User: What is the target, and where does the binder sit?

Expert: The target is EthD, an ethyl tert-butyl ether degradation protein from Hirsutella. The binder, a nanobody, sits against a helical stretch and a neighboring loop and strand. Every structure and binding outcome here comes from computation, not experiment.

User: Here is the target: MPAIVMITYARSPDLQFNHSHYYSTHMPLCNQKWAKYGFQSWDVVEMTEDSPYALMCVMRWTSMEAYQKAMQEEGAEIMADIKNFTNVRPVALKGTVKEQWSAGK

And the starting nanobody, numbered sequentially along its chain: QVQLVESGGGLAKPGGSLRLSCVATGTGFRPFEMGWYRQAPGKDRELVAEISANGSAKYADSVKGRFTISRDDAKNAVYLQMSDLKSEDTAVYYCNIEAFRTGSDVEEFYDYWGQGTRVTVSS

Co-folded model of the target and the binder:
């Protein structure tokens, strides 16, 4: 069953976030390392001002097992890069897709 | 549970060498950053060296060229080769390992610290 993993970065007055590094280095690193593990797509979302999160990355995977294997085998370098773009330790929220609907295609 | 086992500290003369070792025991975790910190009496704890999962190393200016950090991911171990030791290297050295666990609903990140190993450099 497909999985969604949401990587959240909490909003705070002390938040430091290097968007250039995130888009040009960190996310491409994820693409490179996880391409063979069923990593399907991602969206980086700037959250509205009333959100407790400043930014969220929504990742789509072929399965929860695919995500877990990708993290176990190729996650360490990606986790080590977080300090290069933010002073916040992200929180990963994850689940298995039970129902879905799409308007047109 | 994860425990860090440090070894290799002790007494050295100026110009001497020591090799610190730190092995993380336990299962179900994946180290992504490993390092050594030190704290001299009356001073704040400071970074000595750190090594990322891709093998990239960073060093404090005070030890660059004299100390070498390395890691062995098969053993979940990190090492610090200290050469050309100086009296200002006298401190308690702490191993630090940053790791994550998978297989739960929420990814958990951990900072593990050793209890410290004393290095004394004196004539």
């Amino acid at each position: 069953m497909p999985a969604i993993v949401m990587i959240t970065y909490a909003r705070s007055p002390d938040l430091q976030f290097n968007h250039s590094h995130y888009y040009s280095t960190h996310m491409p690193l994820c693409n490179q390392k996880w391409a063979k593990y069923g990593f399907q797509s991602w969206d980086v979302v700037e959250m509205t001002e009333d959100s407790p999160y400043a930014l969220m990355c929504v990742m789509r995977w072929t399965s929860m097992e695919a995500y877990q294997k990708a993290m176990q085998e190729e996650g360490a370098e990606i986790m080590a890069d977080i300090k290069n773009f933010t002073n916040v330790r992200p929180v990963a929220l994850k689940g298995t897709v039970k129902e879905q609907w799409s308007a047109g295609k | 549970q994860v425990q860090l086992v440090e070894s290799g500290g002790g007494l050295a003369k100026p110009g001497g060498s020591l090799r610190l070792s730190c092995v993380a025991t336990g299962t179900g975790f994946r180290p992504f950053e490993m390092g050594w910190y030190r704290q001299a009496p009356g001073k704040d704890r400071e970074l000595v060296a750190e090594i990322s999962a891709n093998g990239s190393a960073k060093y404090a200016d005070s030890v660059k060229g004299r100390f070498t950090i390395s890691r062995d991911d098969a053993k979940n171990a990190v090492y610090l080769q200290m050469s050309d030791l100086k009296s200002e290297d006298t401190a308690v050295y702490y191993c630090n390992i940053e790791a994550f666990r998978t297989g739960s609903d929420v990814e958990e990140f951990y900072d593990y610290w050793g209890q410290g190993t004393r290095v004394t450099v004196s004539s």

What holds them together?

Expert: The binder's F32, F100 and F109 gather around the target's M79, while its acidic residues pair with the target's K83, R89 and K94. Each mutant is compared with the template, the best design so far.

User: What does D105->K + F109->L do?

Expert: Predicted affinity falls sharply. In the template's CDR3, D105 grazes the target's K94, and F109 rests against its M79 and R89. Lysine may repel K94 and leucine offers less surface, but the mutant cannot be placed reliably, so both explanations are tentative.

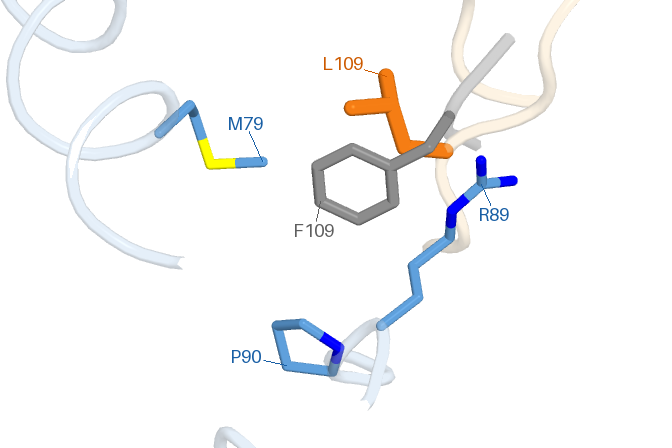
F109->L near the target's M79, R89 and P90, with the old side chain gray, the new one orange and target residues blue. Here and below, any dashes link polar atoms that lie close in one sampled model; the text counts only contacts that most of the models share.

User: And F32->K?

Expert: It is predicted to destabilize the complex greatly. F32, in CDR1, covers the target's A76, M79 and A80. Lysine's position is uncertain, but a charge probably suits this nonpolar patch poorly.

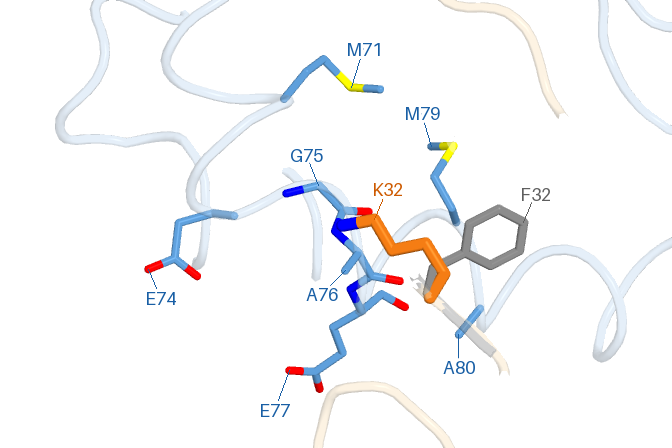
F32->K, laid onto the template's pose, near the target's A76, M79 and A80.

User: What about P31->N + F109->I?

Expert: Predicted binding is much reduced, with no dependable pose. CDR1's P31 only brushes the target's A76, though it may stiffen the loop. This mutant also removes the F109 ring from the target's M79 and R89, so either substitution could be responsible.

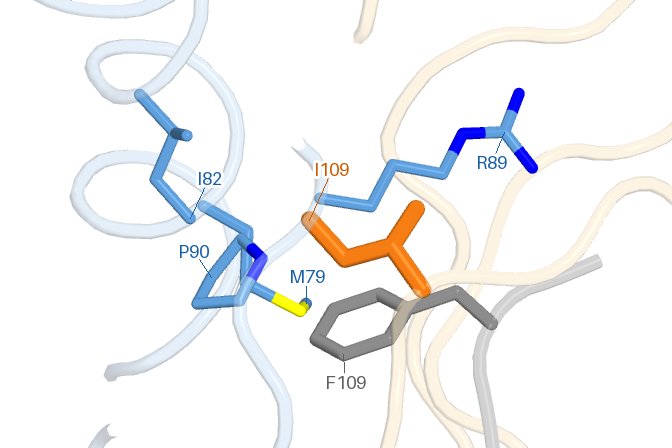
F109->I beside the target's M79, I82, R89 and P90.

User: How does F100->Y + D111->Y fare?

Expert: Predicted affinity falls. In CDR3, F100 lies against the target's M71, G75, A76 and M79, and D111 forms a salt bridge with its R89. The mutant adds a hydroxyl at a nonpolar patch and removes that bridge's acid; its new contacts are unresolved.

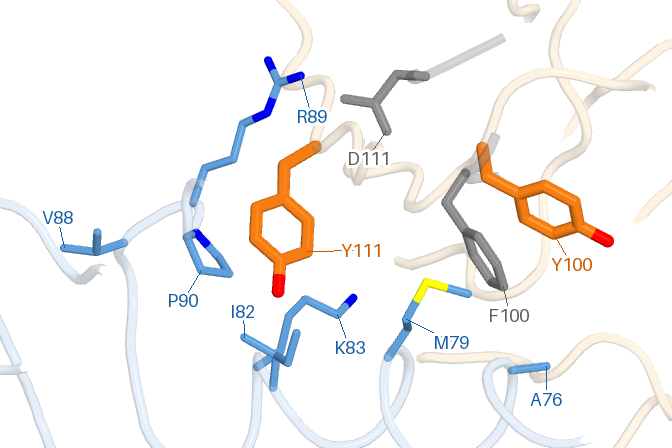
F100->Y + D111->Y with the target's A76, M79 and R89.

User: P31->A + V106->P?

Expert: The pair is predicted to destabilize the complex. P31 and CDR3's V106 make only glancing contact with the target's A76 and K94, respectively. Exchanging prolines could reshape both loops, though the model is too uncertain to show it.

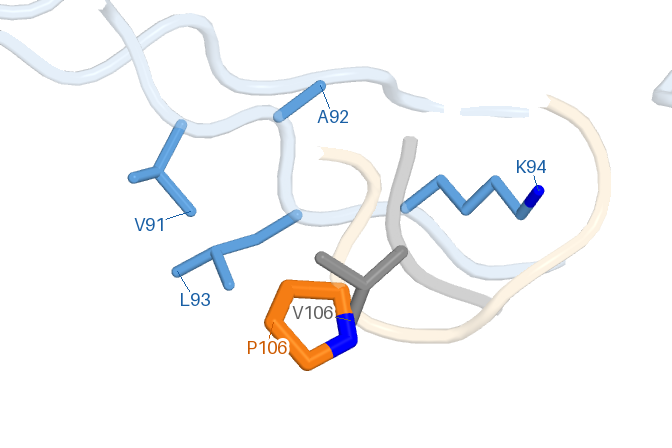
V106->P beside the target's V91 to K94.

User: What happens with E98->Q + V106->E?

Expert: Predicted affinity falls steeply, and the binder's placement becomes doubtful. CDR3's E98 sits at the fringe of the target's R89, as V106 does at K94. Losing the acid near R89 might matter, but such light contacts do not explain so large a drop.

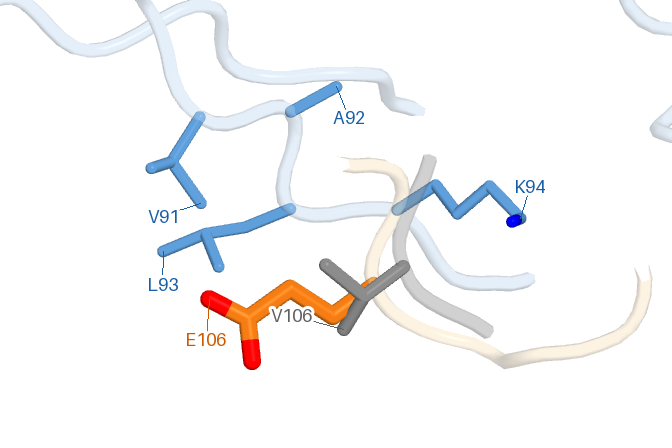
V106->E beside the target's V91 to K94.

User: And N54->D + D111->V?

Expert: Predicted binding is reduced. CDR2's N54 touches the target's E77, which could repel an aspartate, and valine cannot keep D111's salt bridge to the target's R89. Without a trustworthy pose, both remain inferences.

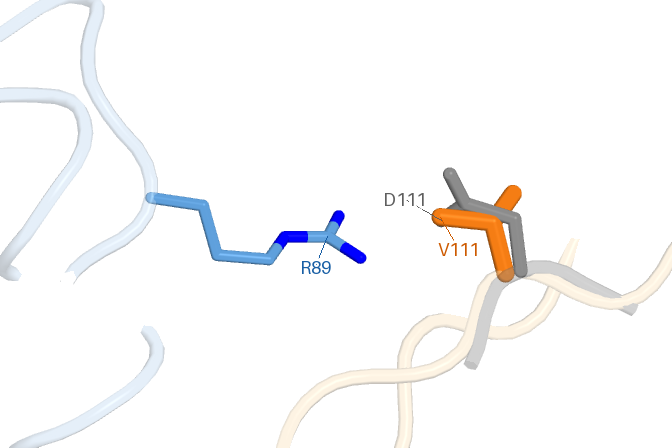
D111->V, laid onto the template's pose, near the target's R89.

User: What comes of S104->W + D111->I?

Expert: Predicted affinity falls. CDR3's S104 has no consistent target contact, and where the tryptophan settles is unclear. Isoleucine cannot pair with the target's R89 as D111 does, which may contribute.

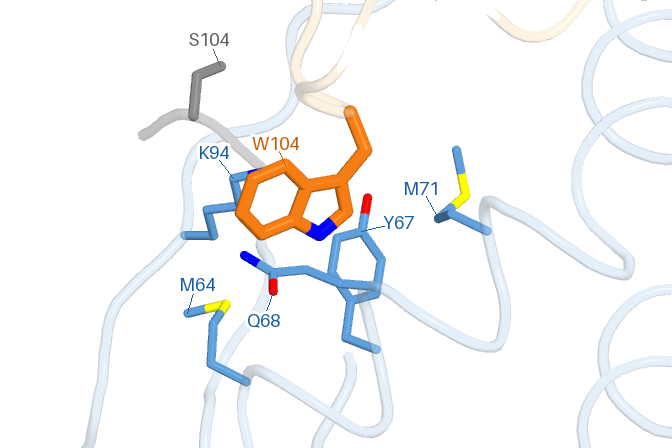
S104->W, laid onto the template's pose, near the target's Y67, M71 and K94.

User: How about S104->G + D111->E?

Expert: This is predicted to destabilize the complex, leaving the pose uncertain. Glutamate keeps the charge but may be too long to meet the target's R89 in the same way, or glycine may loosen CDR3.

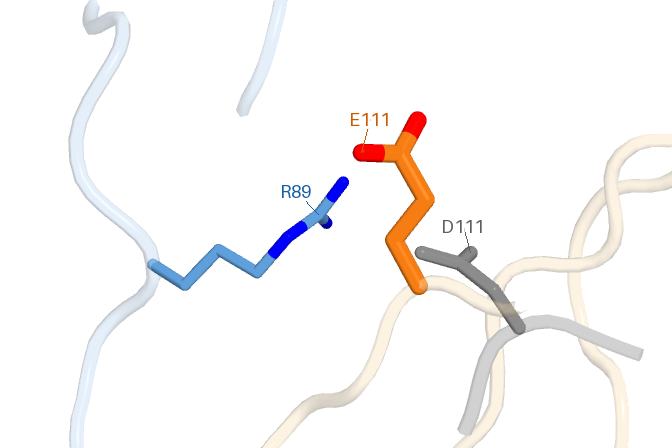
D111->E near the target's R89.

User: What does F32->A do?

Expert: Predicted binding is reduced. No reliable pose emerges, but a lone methyl group probably covers too little of the target's A76, M79 and A80 in this template.

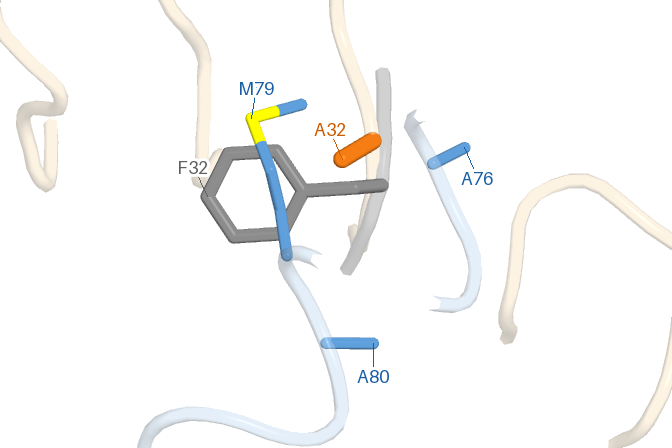
F32->A facing the target's A76, M79 and A80.

User: And F32->Y + D105->W?

Expert: Predicted binding is essentially unchanged, so the template stays. Tyrosine keeps F32's contacts with the target's A76, M79 and A80. Tryptophan meets the target's L93, where D105 only skimmed K94, while the binder's D111 loses its bridge to R89. Gain and loss may cancel.

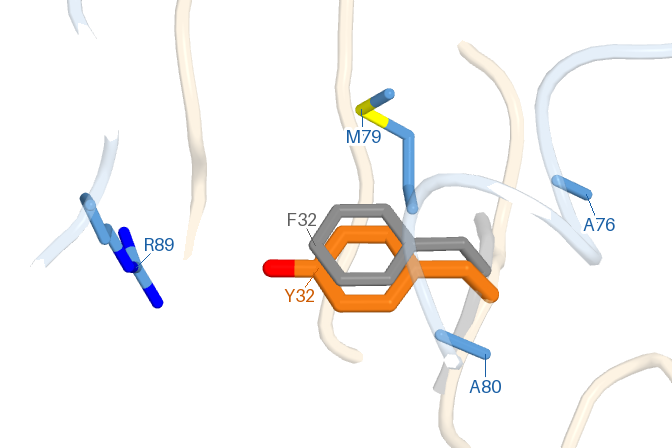
F32->Y with the target's A76, M79, A80 and R89.

User: What about F100->T?

Expert: Predicted affinity falls. Threonine is small and partly polar, and probably cannot replace the ring between the target's M71 and M79, although its actual contacts are uncertain.

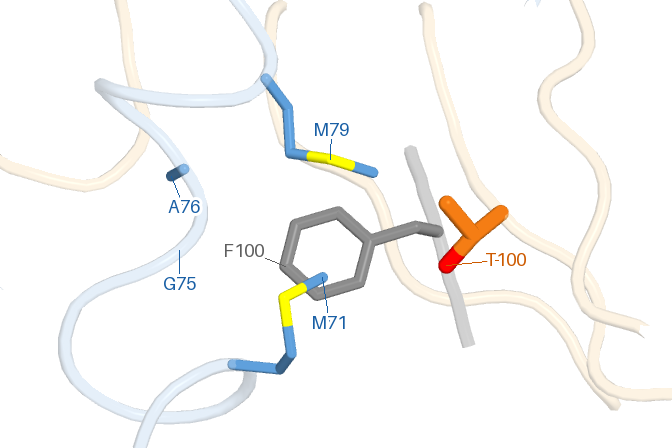
F100->T near the target's M71, G75, A76 and M79.

User: F100->A + E107->S?

Expert: Predicted binding is greatly reduced, with no credible placement. Alanine removes the ring from the target's methionines, and serine removes the salt bridge from CDR3's E107 to the target's K94. Their separate shares are unknown.

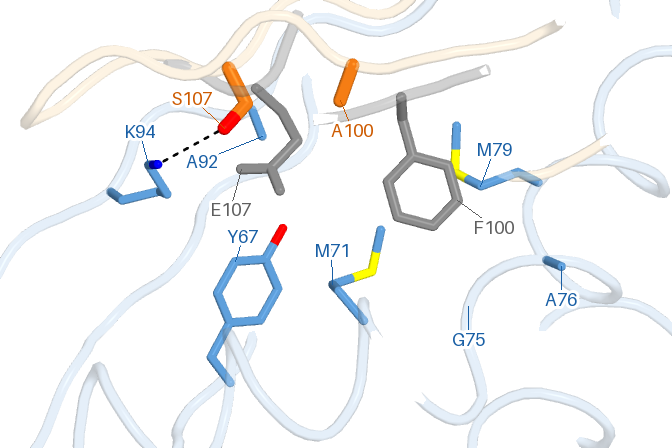
F100->A + E107->S with the target's M71, M79 and K94.

User: How does R30->I fare?

Expert: Predicted affinity rises sharply, and this mutant becomes the template. In CDR1, R30 touches the target's A76 and hydrogen-bonds to its Q72 backbone. Isoleucine gives up that bond but nestles against M71, A76 and M79, which suggests that this patch prefers a compact hydrophobic group.

CDR3's contacts shift too. F100 leaves the target's G75 and A76, V106 meets its L93, and E107 lies against its K94 and forms a backbone-to-backbone hydrogen bond with its A92.

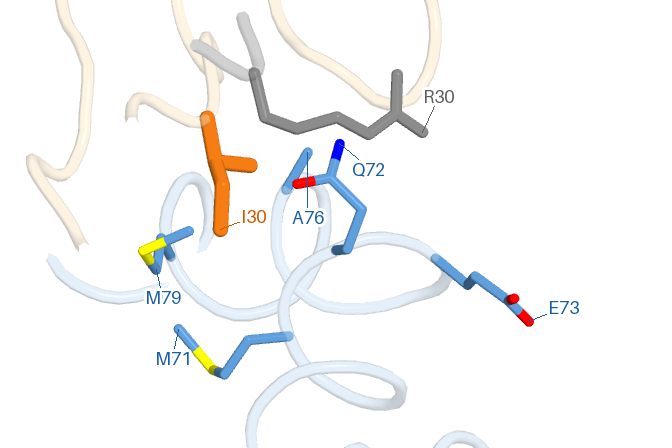
R30->I among the target's M71, Q72, A76 and M79.

User: What does F32->T + F100->L do on that template?

Expert: The pair is predicted to stabilize the complex, and both substitutions carry forward. Threonine keeps the target's M79 and A80 but loses A76; leucine keeps M79 but loses M71. The binder's E98 now leans on the target's R89 and its E107 on Y67, while its E33 loses a salt bridge to K83.

With I30 covering the patch, smaller neighbors may let the loops settle better. Neither substitution can be credited alone.

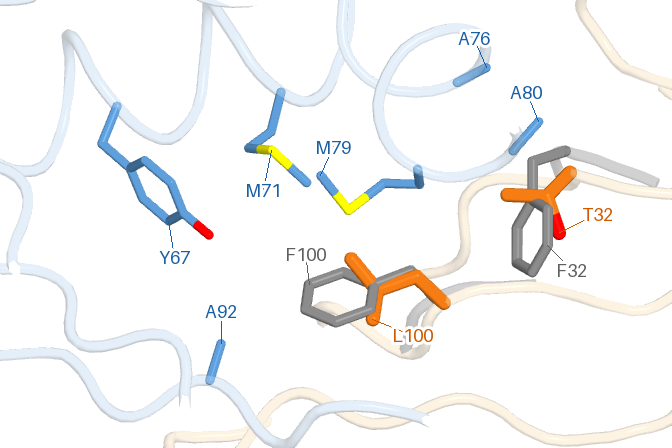
F32->T + F100->L near the target's M71, A76, M79 and A80.

User: And L100->F + E107->D?

Expert: Predicted binding is improved, making this the template. The restored ring reaches the target's M71 as well as M79. Aspartate no longer presses against the target's Y67, but keeps the hydrogen bond to it, the backbone bond with A92 and the salt bridge with K94. Regaining M71 plausibly helps, though the substitutions are not separated.

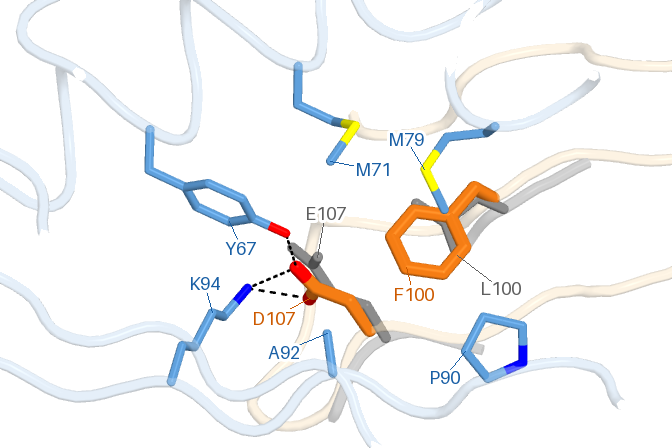
L100->F + E107->D with the target's Y67, M71, M79, A92 and K94.

User: Which design is best overall?

Expert: The one carrying R30->I + F32->T + E107->D. Its modelled interface is confident, and its predicted binding is far better than the start's: QVQLVESGGGLAKPGGSLRLSCVATGTGFIPTEMGWYRQAPGKDRELVAEISANGSAKYADSVKGRFTISRDDAKNAVYLQMSDLKSEDTAVYYCNIEAFRTGSDVDEFYDYWGQGTRVTVSS

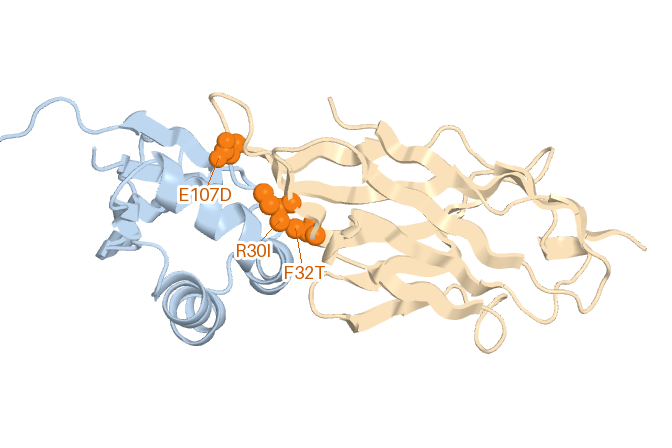
The whole final complex, with the target pale blue, the binder pale orange and side chains that differ from the start as orange spheres.

User: What does this target want from a binder?

Expert: The predictions favor hydrophobic cover for the target's M71, A76 and M79. Isoleucine at binder position 30 has the clearest support, joined by phenylalanines at 100 and 109. Alongside I30, threonine is enough at 32.

Around that core, they favor acids facing the target's basic residues: the binder's E98 with K83 and R89, D111 with R89, and D107 with K94. The binder's V106 rests on the target's L93, and D107 also ties CDR3 to the target's Y67 and A92.

Judged on the starting design, the predictions argue against lysine or alanine at binder position 32 and threonine at 100. Mutants that replace P31, F109 or D111, or neutralize E98 or E107, also fare worse, but each carries a second substitution, so those warnings are less certain.